The binder covers one face of a helix, together with a neighbouring strand and loops, on a polymerase beta nucleotidyltransferase domain-containing protein from Cyanophyceae. The helix presents a small hydrophobic patch bordered by acidic and basic side chains. The binder is a nanobody of 115 residues, numbered sequentially rather than by an antibody scheme.

Target sequence: MLTARKNRAEFLLQMKKLQQQGWQAARQAAATLKEEFGANRVVLFGSMLDHQHMTWHSDIDLAVWGIETNHYLRAGAVAERGHHFSIDLIDAESSPPHIQAAIQQGIEL

Starting nanobody: QLQLVESGGGLVQAGGSMRLSCAASRNISKFYIGWHRQAPGKQRELVAKINQEYSRYADSVKGRFTISRDNTKNTVYLQMNSLKVEDTAVYYCAAVHYDDLDEYWGQGTQVTVSS

Backbone model:
């Protein structure tokens, strides 16, 4: 049996690797959203910013500007192509205050 | 080419539970599927979605609603617990085919939560 300290260190290493994969997927999704759906700004926020807050089931939270309302369903589907992460695609301008605060702490893609 | 039929809506008292079903006319394994809702005077919002590996929820329903699917019945479910008056809306099932991006909507089912 591994010690608790060794088990935590190995878990955090795995979460850091998962974070790197998630950031790659997020950048690919952002590029597609800008090119095909008219997004002019995309921000990654939420638990993916810090691997210490992640789990094996962590999703990718993306805030977007400039996507037409009637395109959001298709934009969400395209954002999830080609990888195993769930993407939570959020209209930044209509988001509630606690989400807007989280977006301000995010990373622009 | 894909038909979606919602059922299970109706009147329920606050604190109660209700289960919505979305029956699809064919296999749903290649579809991005979600439940949306629209309250009077408000924009339609995503409530829950399910992909091949994960489910996700709007913050306003986390811990109270559960989306699931049964691929053998081509059906997606929304289990709604601890219902609030603010959950009153028409609930729509929607799907997008991952490959061709064709988009499909059901006609909606009314959920009314009374105090």

At the outset, binder Y32 in CDR1, V96 in CDR3 and W105 in the framework gather around target L73, while binder K49, N51 and R56 in CDR2 reach the acidic target residues E80 and D59. Each step mutates the current lead, the best nanobody so far. All structures and effects on binding are computed estimates, presumably reasonable but not measured.

## Step 1: N51R and L101Y

Binder N51 hydrogen-bonds to target E80, and L101 in CDR3 rests against target V78 and R81. With N51R and L101Y applied, predicted binding is greatly enhanced, and the variant becomes the current lead.

The nanobody shifts on the target. R51 forms a salt bridge with target E80, replacing one from binder K49, and hydrogen-bonds to target S86. Y101 spreads over target A77, V78 and R81 and makes a backbone hydrogen bond to R74, while the framework reaches target T69. Charge pairing and broader helix coverage may both help, but their contributions cannot be separated.

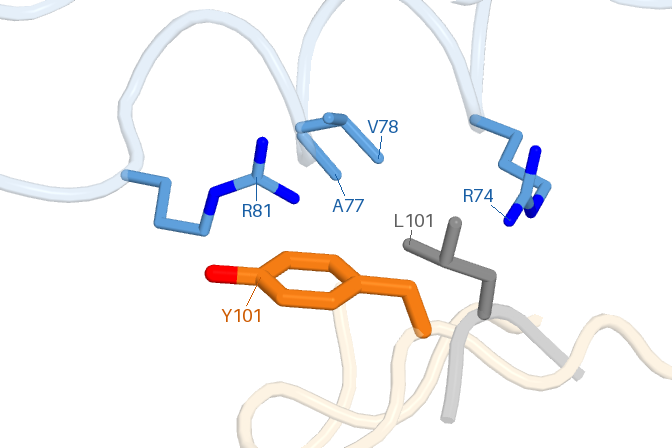
L101Y is shown with the old side chain gray, the new one orange, and target R74, A77, V78 and R81 blue. Dashes in these pictures mark polar contacts in a single prediction; the text counts only contacts that most of the models share.

## Step 2: I33L and Y101Q

Binder I33 in CDR1 grazes target L73, while Y101 lies along the helix. In the I33L, Y101Q variant, predicted recognition is far poorer than in the current lead. No reliable binding arrangement emerges. A flexible amide is plausibly a poor substitute for the ring, although I33L may contribute.

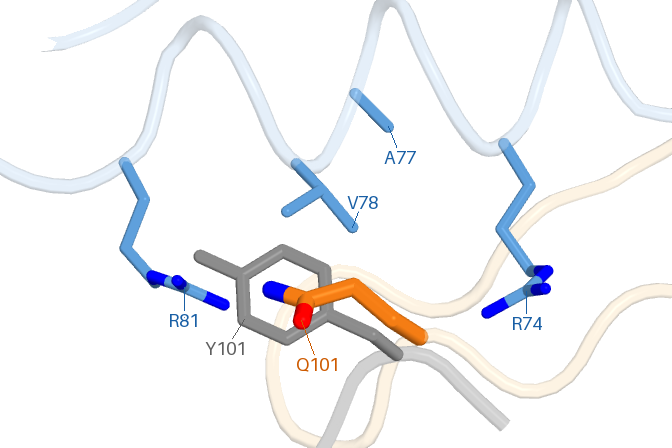
Y101Q is shown beside target R74, A77, V78 and R81.

## Step 3: R56Y and A94K

Binder R56 forms salt bridges with target D59 and D88, and A94 in CDR3 just reaches target L73. After R56Y and A94K, modelled binding deteriorates sharply, and the nanobody cannot be placed with confidence. Either removing a charge from the aspartates or adding one near the leucine could be responsible.

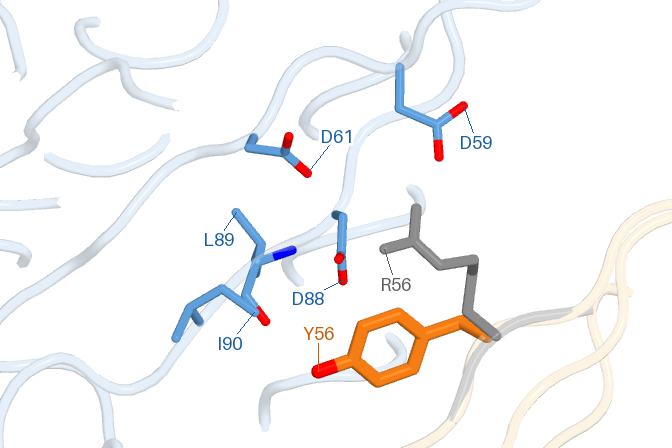
R56Y is overlaid on the earlier pose, with target D59, D61, D88, L89 and I90.

## Step 4: Y101K

Y101K alone replaces the ring that covers target A77, V78 and R81. The variant is predicted to bind far less tightly than the current lead, and its position on the target is uncertain. Position 101 therefore matters in its own right. Lysine lacks a flat packing face and is probably repelled by target R74 and R81.

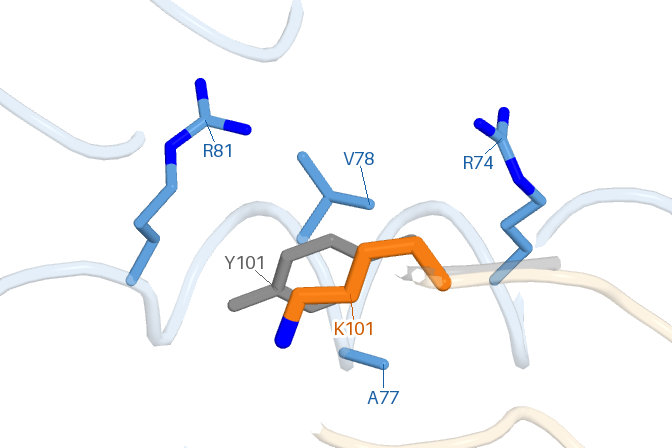
Y101K appears with target R74, A77, V78 and R81.

## Step 5: Y32K and A94L

Binder Y32 contacts target A77 and hydrogen-bonds to E80, while A94 lies at the edge of target L73. With Y32K and A94L applied, binding is expected to be greatly reduced, and no dependable complex emerges. Both variants that enlarge A94 fare badly, suggesting limited room, but each carries a second mutation.

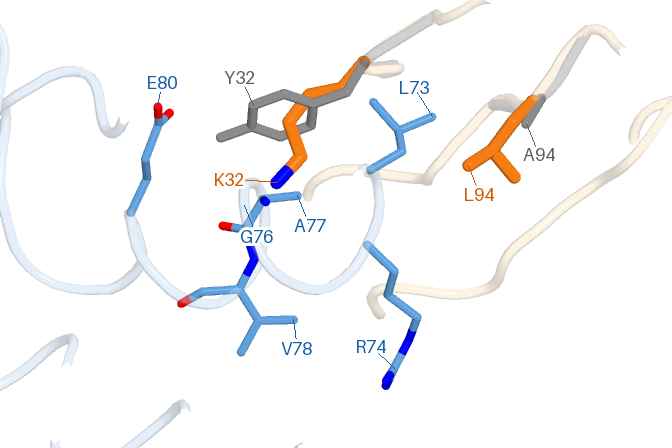
Y32K and A94L are overlaid on the earlier pose, with target L73, R74, G76, A77, V78 and E80.

## Step 6: K30N

Binder K30 in CDR1 has no persistent target contact. In the K30N variant, predicted recognition about equals that of the current lead, which is retained. Asparagine also finds no partner, which probably explains the indifference.

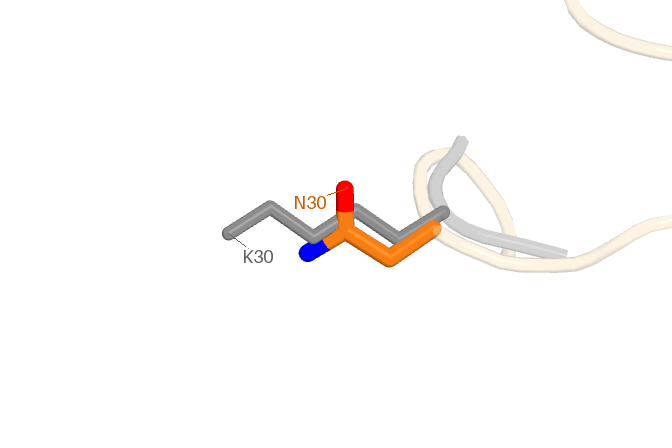
K30N is shown with no target residue close enough to draw.

## Step 7: A95K

Binder A95 in CDR3 only brushes target L73. After A95K, computed binding deteriorates severely, leaving no trustworthy pose. The loss of so light a contact hardly explains this; a long, charged side chain may instead disturb the base of CDR3 or crowd the hydrophobic patch.

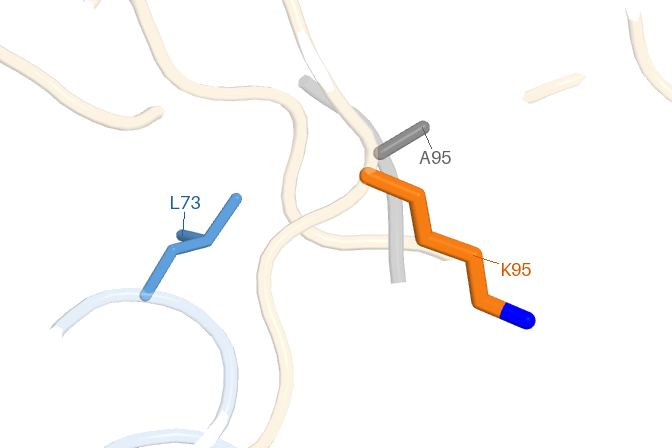
A95K is overlaid on the earlier pose beside target L73.

## Step 8: Y32H

Y32H changes the ring that meets target A77 and E80. The variant is predicted to bind about as tightly as the current lead and is not adopted. Histidine keeps the contact with target A77 but loses the hydrogen bond to E80, suggesting that this bond is dispensable.

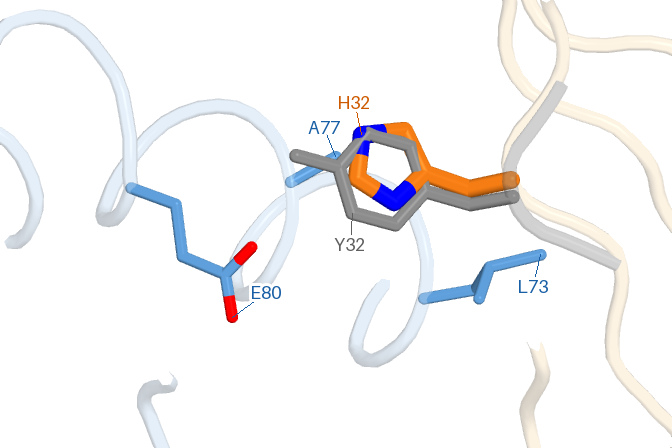
Y32H appears with target L73, A77 and E80.

## Step 9: Y54I and E103L

Binder Y54 in CDR2 hydrogen-bonds to target D59 and lies against it and S86; E103 in CDR3 leans on target R74. With Y54I and E103L applied, predicted binding is roughly maintained, and the lead is unchanged.

Both new side chains make only glancing contacts, I54 with target S86 and L103 with target N70, H71 and R74. Binder W105 gains packing against target N70, so the neutral result may conceal offsetting effects.

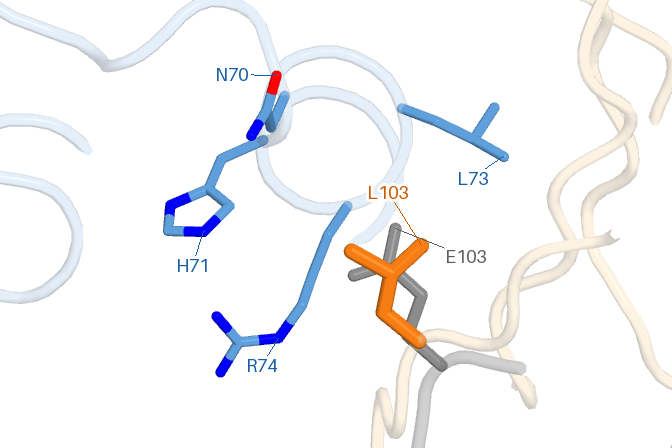
E103L is shown beside target N70, H71, L73 and R74.

## Step 10: I33M and Q52D

Binder I33 grazes target L73, and Q52 in CDR2 has no stable partner on the target. In the I33M, Q52D variant, predicted recognition is improved, and both mutations are carried forward.

M33 and D52 engage the target no more than their predecessors, although binder E103 gains a hydrogen bond to target H71. Their own contacts do not explain the gain, which may reflect loop positioning.

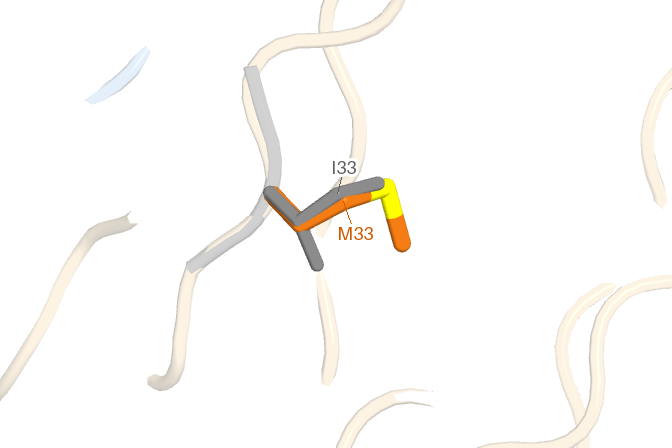
I33M is shown with no target residue near enough to include.

## Step 11: Y32R and R56A

Binder Y32 meets target A77 and E80, while R56 pairs with target D59. After Y32R and R56A, modelled binding deteriorates relative to the current lead. R32 keeps the contact with target A77 and forms a salt bridge to E80, but A56 loses hold of the target. The new ion pair may fail to repay the lost one, though neither mutation is isolated.

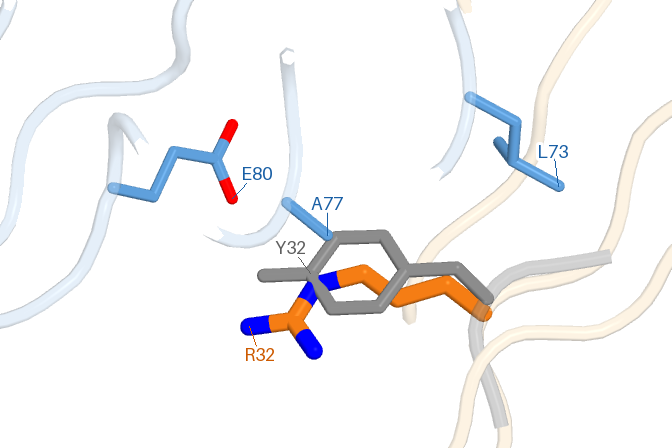
Y32R appears with target L73, A77 and E80.

## Step 12: Y54R

Y54R replaces the tyrosine that hydrogen-bonds to target D59 and rests on S86. The complex is predicted to be about as tight as that of the current lead, and tyrosine stays. Arginine hydrogen-bonds to target S86, so a long polar side chain can apparently stand in for the ring.

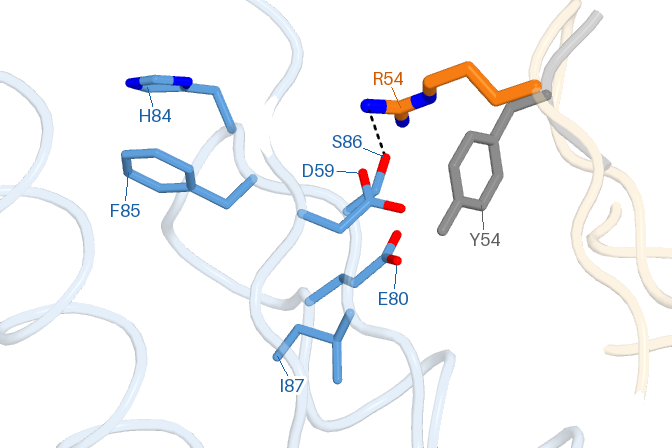
Y54R is shown among target D59, E80, H84, F85, S86 and I87.

## Step 13: Y98L

Binder Y98 in CDR3 touches the helix in the starting design but has no lasting contact in the current lead. With Y98L applied, predicted binding is enhanced, and this variant takes the lead.

Leucine makes no lasting contact either, yet binder Y32 now meets target L73, and binder R56 lies against target D88. The benefit is presumably indirect, perhaps through the way CDR3 settles.

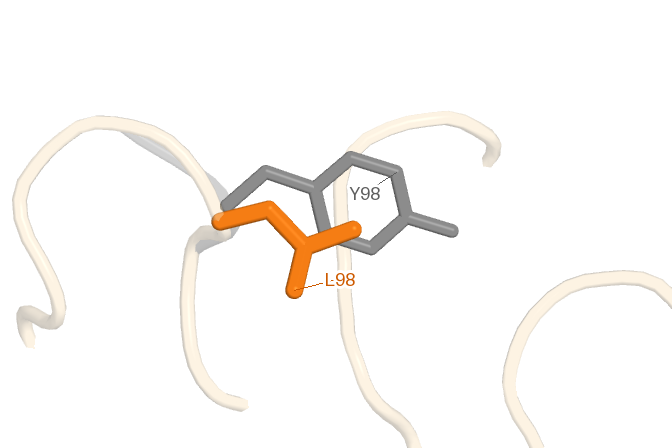
Y98L is shown with no target residue within drawing range.

## Step 14: Y32F and Y54Q

Binder Y32 covers target L73 and A77, and Y54 engages target D59 and S86. In the Y32F, Y54Q variant, computed recognition is poorer than in the current lead.

F32 contacts target A77 and E80 but leaves L73. Q54 gives up target D59 and hydrogen-bonds to S86, while binder R51 loses its own bond to that serine. Either rearrangement could account for the decline.

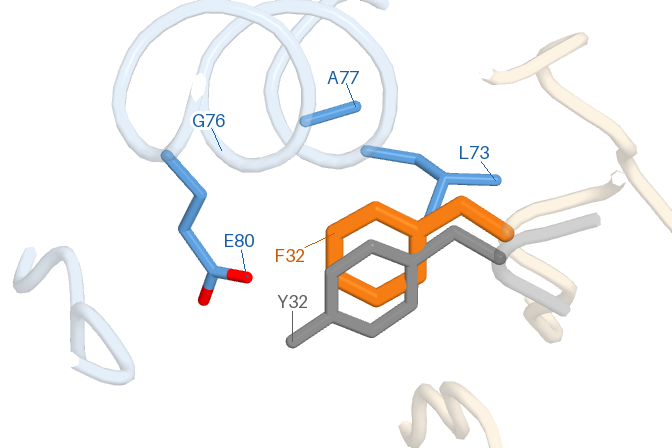
Y32F appears with target L73, G76, A77 and E80.

## Step 15: K49N and R51Y

Binder K49 lies against target L73 and hydrogen-bonds to the backbone of I87; R51 links target E80 and S86. The K49N, R51Y variant is expected to bind far less tightly than the current lead. No convincing pose is found, plausibly because the pair removes two long, positive side chains that tie CDR2 to both helix and strand.

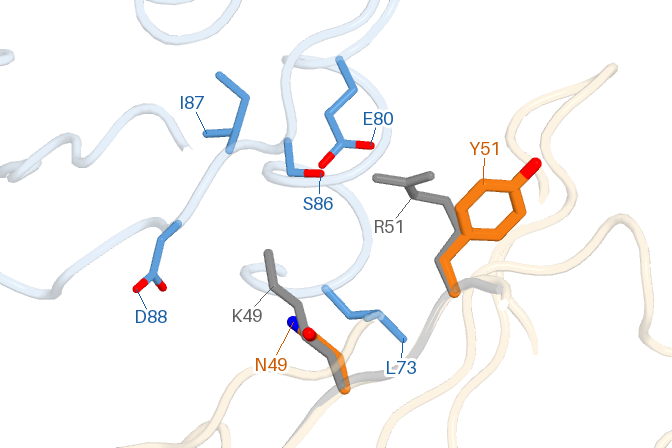
R51Y and K49N are overlaid on the earlier pose, with target L73, E80, S86, I87 and D88.

## Step 16: Y54I

Y54I, now on its own, removes the ring that engages target D59 and S86. With this mutation applied, predicted binding is reduced.

Isoleucine merely skims target S86. Despite new contacts elsewhere, binder R51 loses its bond to that serine, and binder R56 leaves target D88. A short, branched, nonpolar residue probably supports this polar network poorly. In step 9, E103L or the different background may mask the cost.

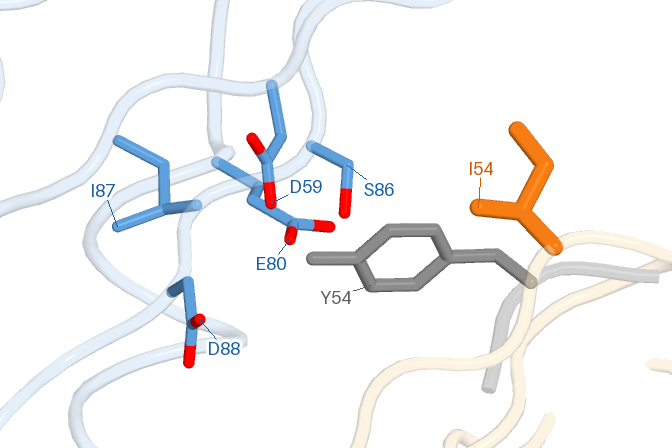
Y54I is shown beside target D59, E80, S86, I87 and D88.

## Step 17: S55K

Binder S55 sits between two contacting CDR2 residues but has no regular partner itself. In the S55K variant, predicted recognition is essentially equal to that of the current lead, so serine remains. Lysine also stays clear of the target, presumably facing solvent.

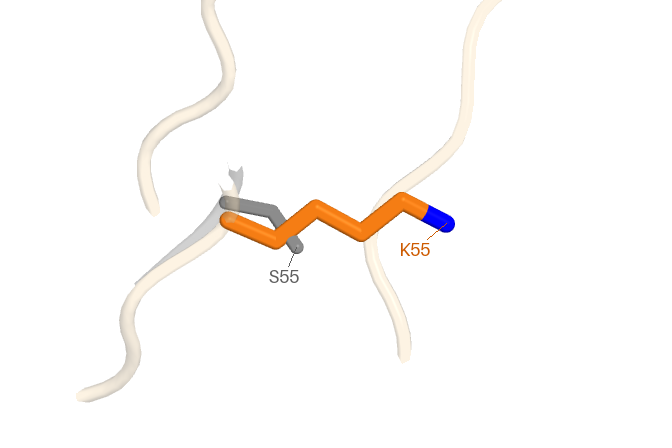
S55K is shown with no target residue close enough to appear.

## Step 18: G34Y and Y54N

Binder G34 in CDR1 scarcely reaches target L73, while Y54 holds target D59 and S86. After G34Y and Y54N, modelled binding deteriorates.

Y34 presses against target L73, but N54 disengages and the nanobody shifts, separating framework R44 from target T69 and N70. The added bulk may displace the binder, the shorter residue at 54 may release it, or both.

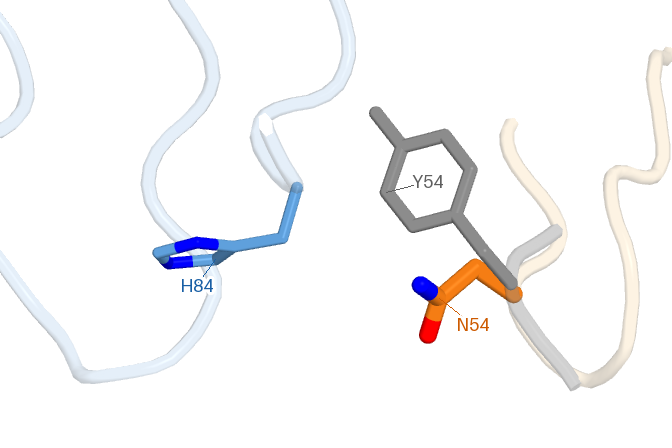
Y54N is shown near target H84, with the old binder overlaid on the new pose.

## Step 19: Y54I and R56N

Binder Y54 contacts target D59 and S86, while R56 pairs with target D59 and rests on D88. The Y54I, R56N variant is predicted to bind less tightly than the current lead.

N56 hydrogen-bonds to target D59 and S86, but the salt bridge is gone, I54 hardly touches the target, and binder R51 again loses target S86. Since Y54I alone is unfavorable, the effect of R56N remains unresolved.

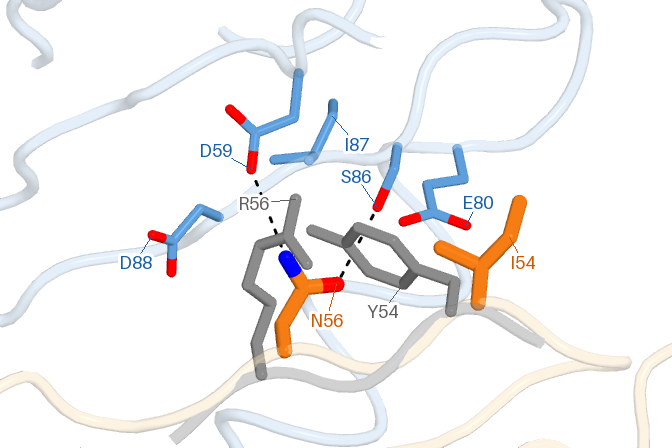
R56N and Y54I appear with target D59, E80, S86, I87 and D88.

## The resulting interface

The best design is the lead from step 13, which carries I33M, N51R, Q52D, Y98L and L101Y. It is predicted to bind far better than the starting nanobody, and its interface is modelled with confidence.

Final nanobody: QLQLVESGGGLVQAGGSMRLSCAASRNISKFYMGWHRQAPGKQRELVAKIRDEYSRYADSVKGRFTISRDNTKNTVYLQMNSLKVEDTAVYYCAAVHLDDYDEYWGQGTQVTVSS

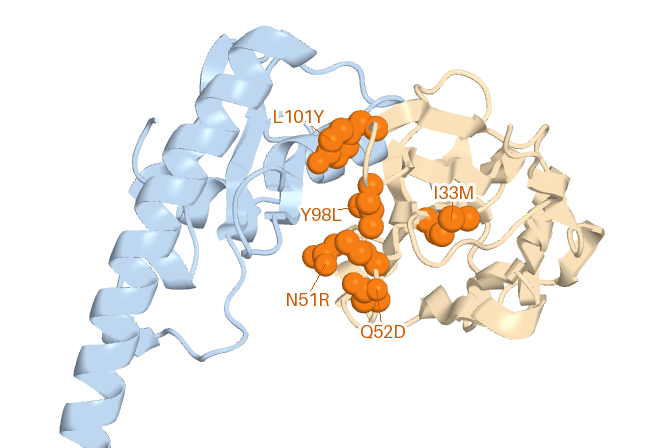
The whole complex shows the target in pale blue and the binder in pale orange, with side chains that differ from the start as orange spheres.

On the helix, the predictions favor hydrophobic and aromatic cover. Binder Y32 and V96 cover target L73 and A77, framework L46 meets target Y72 and L73, and Y101 lies across target A77, V78 and R81. Histidine is tolerated at binder position 32, whereas lysine at 101 is strongly disfavored.

Beside the helix, they favor long, positive or hydrogen-bonding side chains in CDR2: K49 for the backbone of target I87, R51 for target E80 and S86, R56 for target D59 and D88, and tyrosine or arginine at 54. Away from the main contacts, binder L98 and the pair M33 and D52 are preferred, probably for indirect reasons, while positions 30 and 55 accept the substitutions tried.

The predictions argue against shortening binder residue 54 or removing the positive charges at 49, 51 and 56. They also discourage bulk at the small binder residues near target L73, a warning established singly for A95K and only in combination for positions 34 and 94.